# Designing a minibinder against an HTH hxlR-type domain-containing protein from Actinoplanes

Target sequence: MARYLSSRATCRLGGVKIDIEQLIRISDLFRFRWDPPILAVLAEAPFRFRALHGRLETHVGEHVDDNALTRSLYRLTRAGLVRVDTIRSGRRPIKTYSLSDKGREHLATYEALVAVYTHLRLPSAKCGGLCPVHERRPMERTEATDSMYVPNCQ

Starting binder: SEKEELKAEIKSLKKALDGFKKWYKEYNEAAADDEDGEDAELSEKYFQKFIKEAEKGLDKEEKKLKQ

Modelled complex:
């Protein structure tokens, strides 16, 4: 039996990838597009800034500006979703970012949103109505075909 | 049964959506002066529309299970 949360879970703790592609699609609902993917990456393991940045770019498949990542981490830390631990390694302190308990609970709500989005085939927030474009992605823009997606995700 | 499991899952998703709506407002209010990101009012409008459609969809699925 397929469950909304468990049977489709590429988004589990302990190295199971969250469905980043679907998470990115709902991230357009949010003012800060990198905040949800950052939480998903930190569910895998704690990271230093450089490692986090590289891992995030691997998941989202596009360049992420260093300053944008810094601002997102500040916001998420201030909200209590991300923890920063300072660890002495040699003479220079090293910051490691990790998901807090509150961050793990919040990430679970993103998983619920993704499950609802994909199961109910909801339109993208930007489309404003029924928009099969995100459901029929292979036909949208990846090939220059005359099968235009039906309008109008503005 | 499978039907009862689906009903329970729909209830859980509706509860998660309600919690997320409250959190979303608080998060954006705390970042009101932030220059980063999308326009706050437009983002809120899109978010509320998505949540409303999701709630309608879940209600419809729940209704089907009740017969």

All structures and binding effects described here were computed, and however plausible they seem, none was measured.

## Glu9→Gln, Leu13→Phe and Ala31→Asn

This variant ranked level with the starting design, which was kept. Binder residue 9 lost its hold on target Arg3 and Leu5, while Phe13 traded target Ala112 for Ala115. The amide of binder Asn31 added a hydrogen bond to target Arg78. Gains and losses may have cancelled.

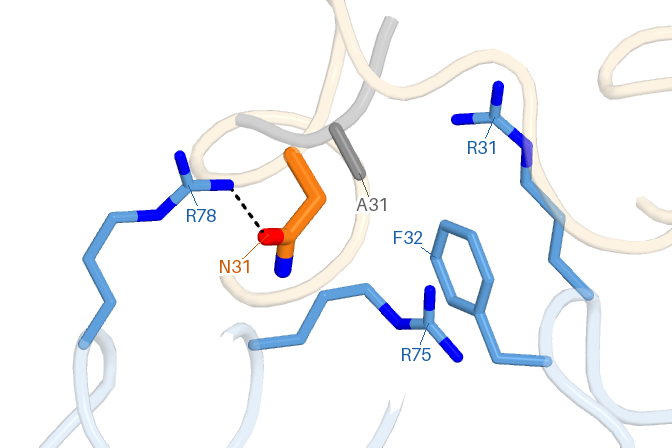
Ala31→Asn beside target Arg31, Phe32, Arg75 and Arg78, with the old side chain gray, the new one orange and the target blue. These views use one predicted model apiece and draw its polar contacts as dashes; the text goes by what most predictions agree on, which may be fewer bonds.

## Phe20→Val, Tyr46→Arg and Lys49→His

These swaps gave a predicted gain and were carried forward. In helix 1, binder Phe20 had spanned target Phe30, His106, Thr109, Tyr110 and Leu113; the smaller valine kept just Thr109 and Leu113. In helix 2, Arg46 and His49 only grazed the target. The contacts offer no clear reason for the gain.

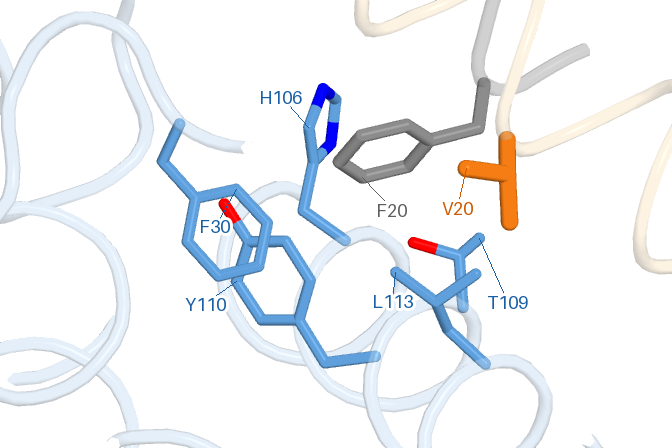
Phe20→Val among target Phe30, His106, Thr109, Tyr110 and Leu113.

## Leu13→Tyr

Computed binding went down, and leucine stayed. Binder Leu13 had touched target Tyr4, Leu5 and Val116, whereas tyrosine lay against Ala115, Val116 and His119. Binder Glu9 also lost side-chain contact with target Arg3, Tyr4 and Leu5, so the larger ring may have disturbed the fit against the target's N-terminus.

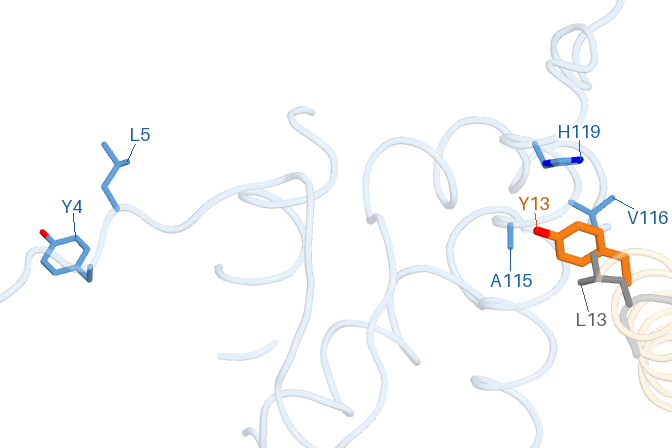
Leu13→Tyr with target Tyr4, Leu5, Ala115, Val116 and His119.

## Glu5→Asp, Glu9→Val and Gly37→Ala

The variant ranked lower and was dropped. Binder residue 5 had no steady contact either way. Val9 gave up glutamate's hydrogen bond to the backbone of target Leu5. With alanine replacing the flexible Gly37 in the binder's loop, nearby Asp34 and Glu38 each lost a backbone hydrogen bond to target Arg31, a possible source of the loss.

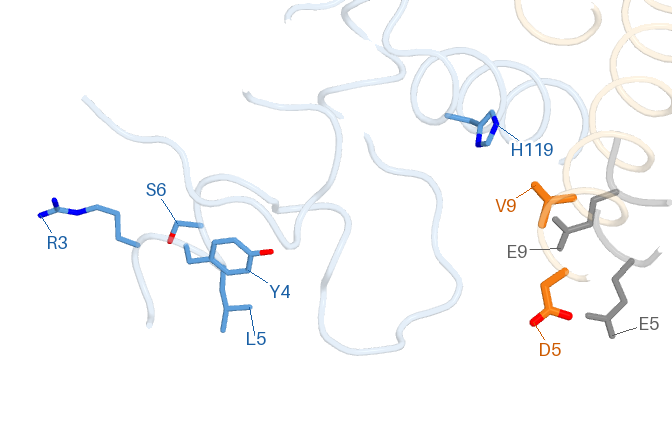
Glu9→Val and Glu5→Asp with target Arg3, Tyr4, Leu5 and His119.

## Asp34→Leu, Ser43→Tyr and Phe50→Arg

A large predicted loss ruled this variant out. Leucine could not replace the salt bridges from binder Asp34 to target Arg75 and Arg78, and Tyr43 lost serine's hydrogen bond to the backbone of target Arg31. Binder Phe50 had nestled among target Leu29, Leu113, Tyr117 and Leu122; arginine kept only Leu29 of these and paired with target Asp28. The pose shifted too. Each swap removed well-matched chemistry, so none can be blamed alone.

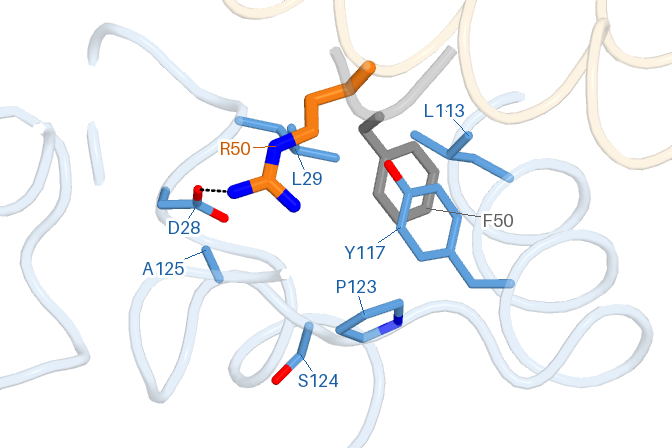
Phe50→Arg near target Asp28, Leu29, Leu113, Tyr117 and Ala125.

## Glu5→Asp

On its own, this swap left computed binding about the same and was not kept. Neither acidic side chain made steady contact with the target, suggesting that it contributed little to the earlier loss with Val9 and Ala37.

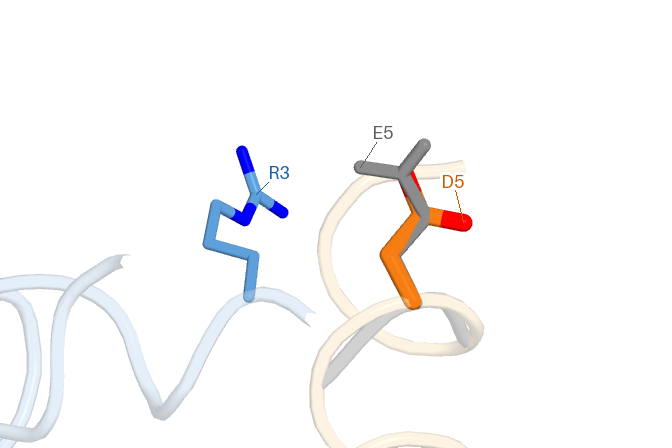
Glu5→Asp and target Arg3, with the old binder laid onto the new pose.

## Leu6→Ala, Glu9→His and Ala16→Val

This variant was expected to be a weaker binder and was discarded. Binder Ala6 and His9 let go of the target's N-terminus, although Val16 sat more firmly against target Ala112. The pose moved, and binder Tyr27 lost contact with target Ala79. That wider rearrangement may have outweighed the local gain.

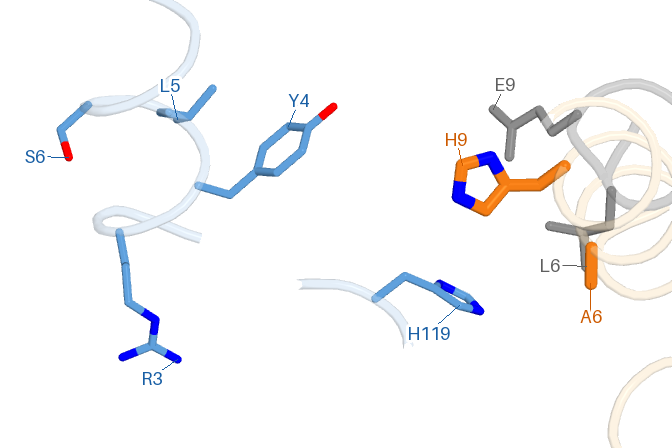
Glu9→His and Leu6→Ala with target Arg3, Tyr4, Leu5 and His119.

## Ile10→Asp, Ala31→Trp and Glu61→Ile

Computed binding fell, so none of these swaps stayed. Binder Trp31 added contact with target Arg75 and Arg78, and residue 61 merely brushed target Leu120 before and after. Asp10 lost a faint contact with target Leu5, and binder Glu9 turned toward target His119. Replacing a hydrophobic residue with aspartate, a poor helix former, may have unsettled helix 1.

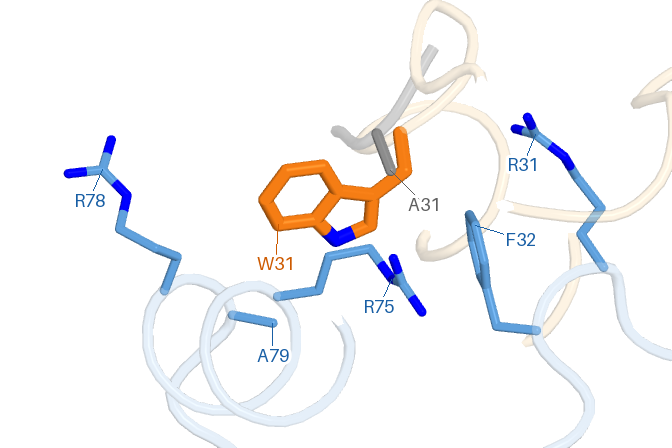
Ala31→Trp beside target Arg31, Phe32, Arg75, Arg78 and Ala79.

## Val20→Tyr

The rank hardly moved, and valine was retained. Binder Tyr20 reached target Phe30, His106 and Tyr110 as well as Thr109 and Leu113, much as the original phenylalanine had. Covering more of this patch brought no net predicted benefit.

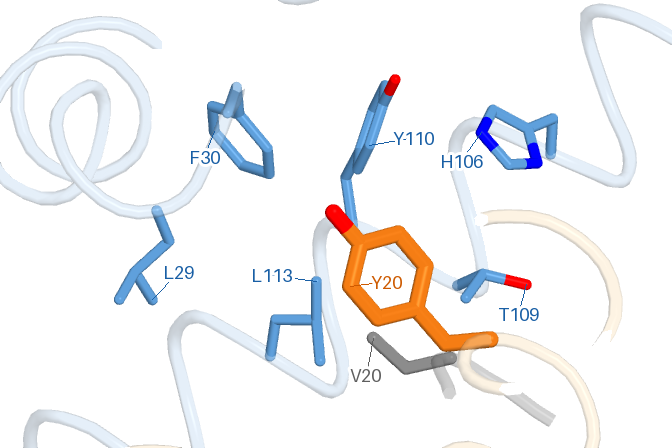
Val20→Tyr among target Phe30, His106, Thr109, Tyr110 and Leu113.

## Glu9→Gln, Trp23→Ala and Tyr24→Glu

This variant ranked higher and became the best design so far. Binder Trp23 had covered target Phe30, His106 and Tyr110, while alanine touched only Thr109. Tyr24 had just skimmed target Leu29, but Glu24 hydrogen-bonded to target Tyr110. Gln9 left the target's N-terminus, and binder Leu13 and Glu61 engaged target His119, with Leu17 meeting Val116. Removing bulky rings may have let helix 1 settle differently, though no swap was tested alone.

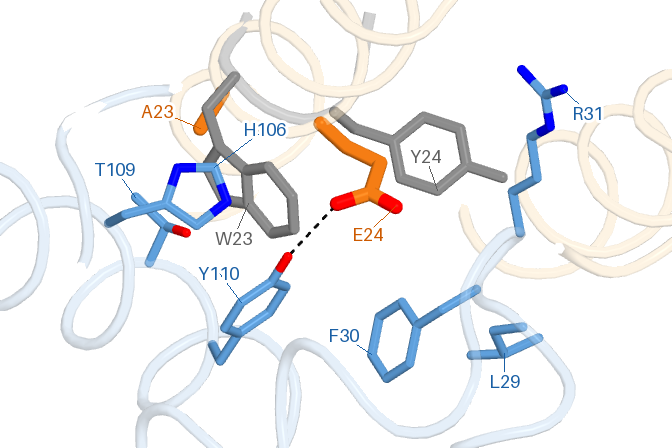
Trp23→Ala and Tyr24→Glu near target Leu29, Phe30, His106, Thr109 and Tyr110.

## Val20→Phe, Phe47→Thr and His49→Lys

The result was a predicted loss, and the swaps were dropped. Binder Phe20 added target Phe30 to its neighbours, and Thr47 hydrogen-bonded to the backbone of target Leu29. However, Lys49 lost histidine's contact with target Gly129, and binder Leu13 parted from target His119. Since tyrosine at position 20 had been tolerated, ring size alone is a doubtful explanation.

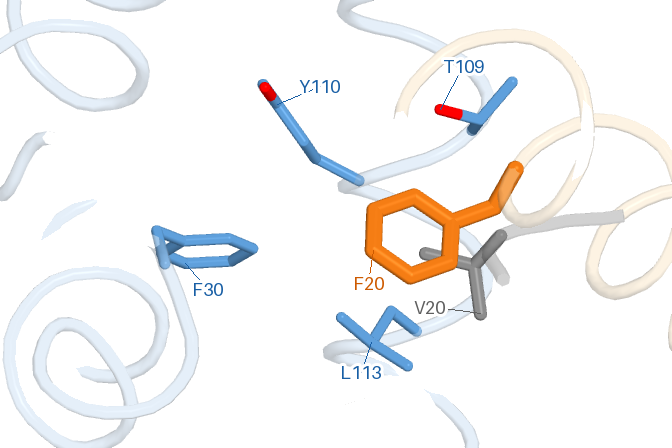
Val20→Phe with target Phe30, Thr109, Tyr110 and Leu113.

## Leu13→Tyr

This time computed binding went up, and tyrosine was kept. Binder Leu13 already faced target Val116 and His119, and the ring extended that contact to Ala115. Earlier, the same swap had cost contacts with the target's N-terminus. With those already gone, it could apparently add surface without that penalty.

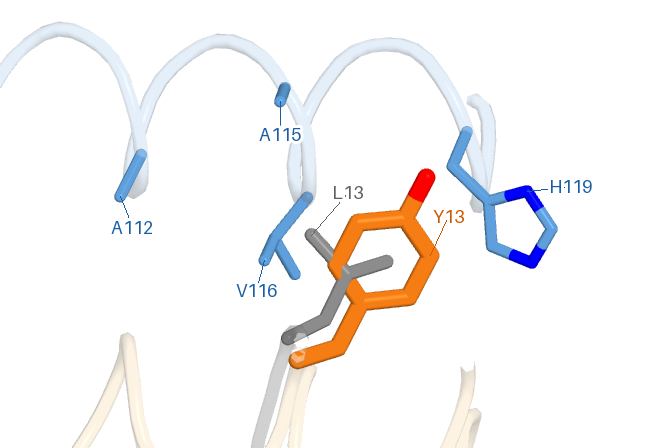
Leu13→Tyr against target Ala112, Ala115, Val116 and His119.

## Ala31→Asn, Glu38→Met and Gln48→Ser

The variant was expected to be a stronger binder and became the best design so far. Binder Asn31 lost alanine's backbone hydrogen bond to target Arg31, but touched Arg75 and hydrogen-bonded to Arg78. Met38 kept its backbone pairing with target Arg31 and added further hydrogen bonding to it, while residue 48 stayed clear of the target. Binder Phe47 also settled against target Leu29 and Phe30. Asn31 and Met38 are plausible contributors, but their effects were not separated.

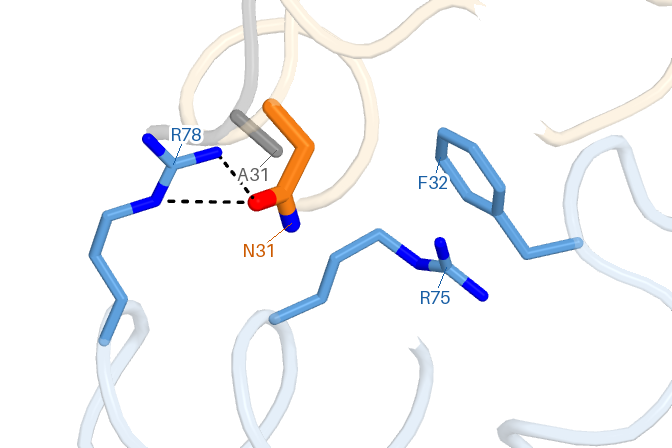
Ala31→Asn beside target Phe32, Arg75 and Arg78.

## Ala40→Glu

Computed binding dropped sharply, and alanine stayed. Binder Ala40, at the start of helix 2, had lightly touched target Arg31. Glutamate might seem a natural partner for arginine, yet the variant could not be placed reliably on the target. There may be too little room for it, but the uncertain pose leaves the cause open.

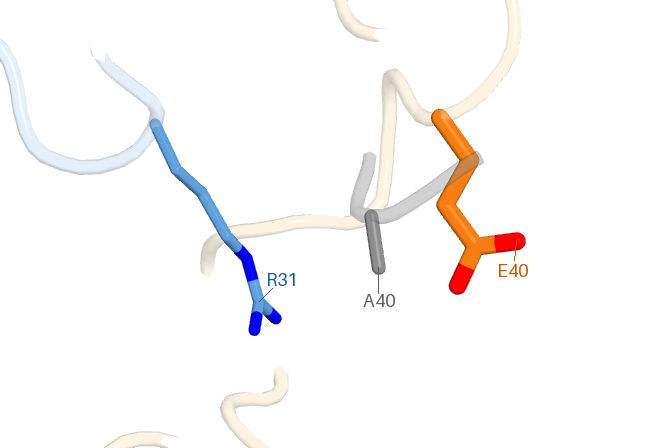
Ala40→Glu beside target Arg31, with the variant laid onto the earlier design's pose.

## Asp33→Gly, Ser43→Ala and Gly57→Glu

The variant ranked about the same and was not adopted. Binder Gly33 lost aspartate's salt bridge to target Arg78, and Ala43 lost serine's hydrogen bond while still touching target Arg31. Binder Glu57 made firmer contact with target Leu120. Either this compensated, or the lost bonds mattered little.

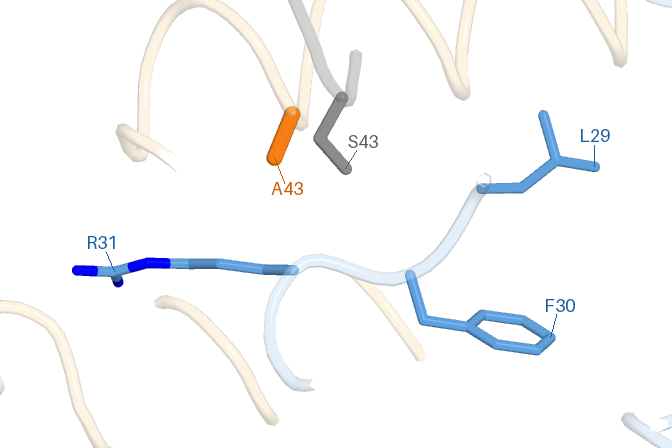
Ser43→Ala near target Leu29, Phe30 and Arg31.

## Lys14→Tyr

Computed binding was essentially unchanged, so lysine remained. Neither side chain at binder position 14 made steady contact with the target, which probably left the ring nothing to contribute.

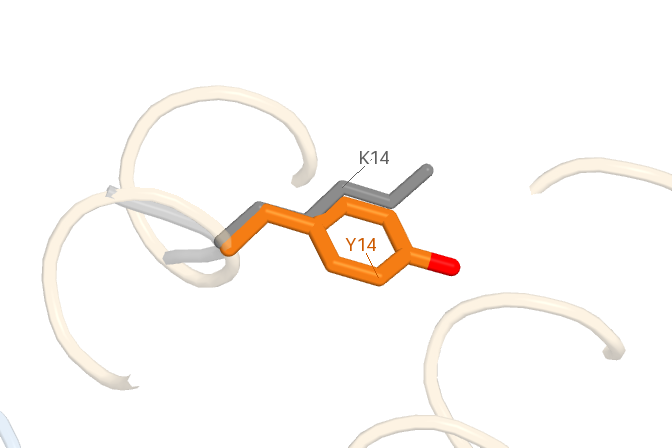
Lys14→Tyr, with no target residue close enough to be drawn.

## What the target wants from a binder

The best design overall carried Glu9→Gln, Leu13→Tyr, Val at position 20 in place of Phe, Trp23→Ala, Tyr24→Glu, Ala31→Asn, Glu38→Met, Tyr46→Arg, Gln48→Ser and Lys49→His. It ranked far higher than the start, with a confidently predicted interface.

Final binder: SEKEELKAQIKSYKKALDGVKKAEKEYNEANADDEDGMDAELSEKRFSHFIKEAEKGLDKEEKKLKQ

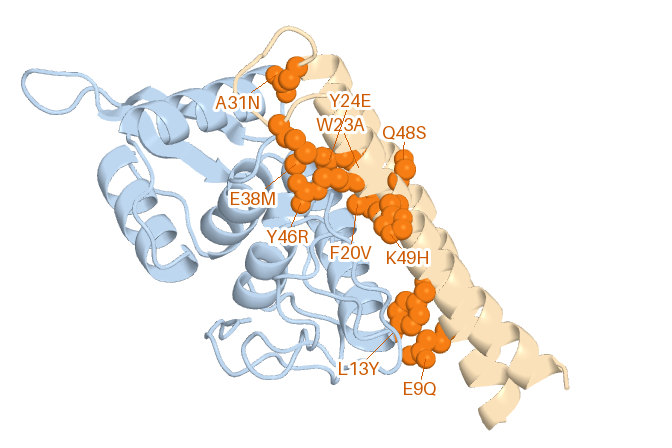
The final complex, with the target pale blue, the binder pale orange and side chains that differ from the start as orange spheres.

Along helix 1, the predictions favor binder Tyr13 and Leu17 around target Val116, with the tyrosine reaching Ala115 and His119, though it helped only once the binder had left the target's N-terminus. Small side chains at binder positions 20 and 23 suffice near target Thr109, alongside Glu24 bonding to target Tyr110. Binder Tyr27, never swapped, lies among target Phe32, Ala79 and Leu81 and hydrogen-bonds to Asp35.

Around the loop, they favor polar and acidic partners for target Arg71, Arg75 and Arg78, supplied by binder Asn31, Asp34 and Asp36, with Asp33 apparently less essential. The backbone of binder Asp34 and Met38 holds target Arg31. In helix 2, they favor hydrophobic Phe47, Phe50 and Leu58 against the target surface running from Leu29 to Leu120, with binder Glu61 bonding to target His119.

The clearest thing to avoid is glutamate at binder position 40. Combining a charge at position 50 with leucine at 34 and tyrosine at 43 was also strongly disfavored. Extra bulk at binder position 20 brought no predicted benefit, nor did swaps at positions 5 and 14, which made no steady contact with the target.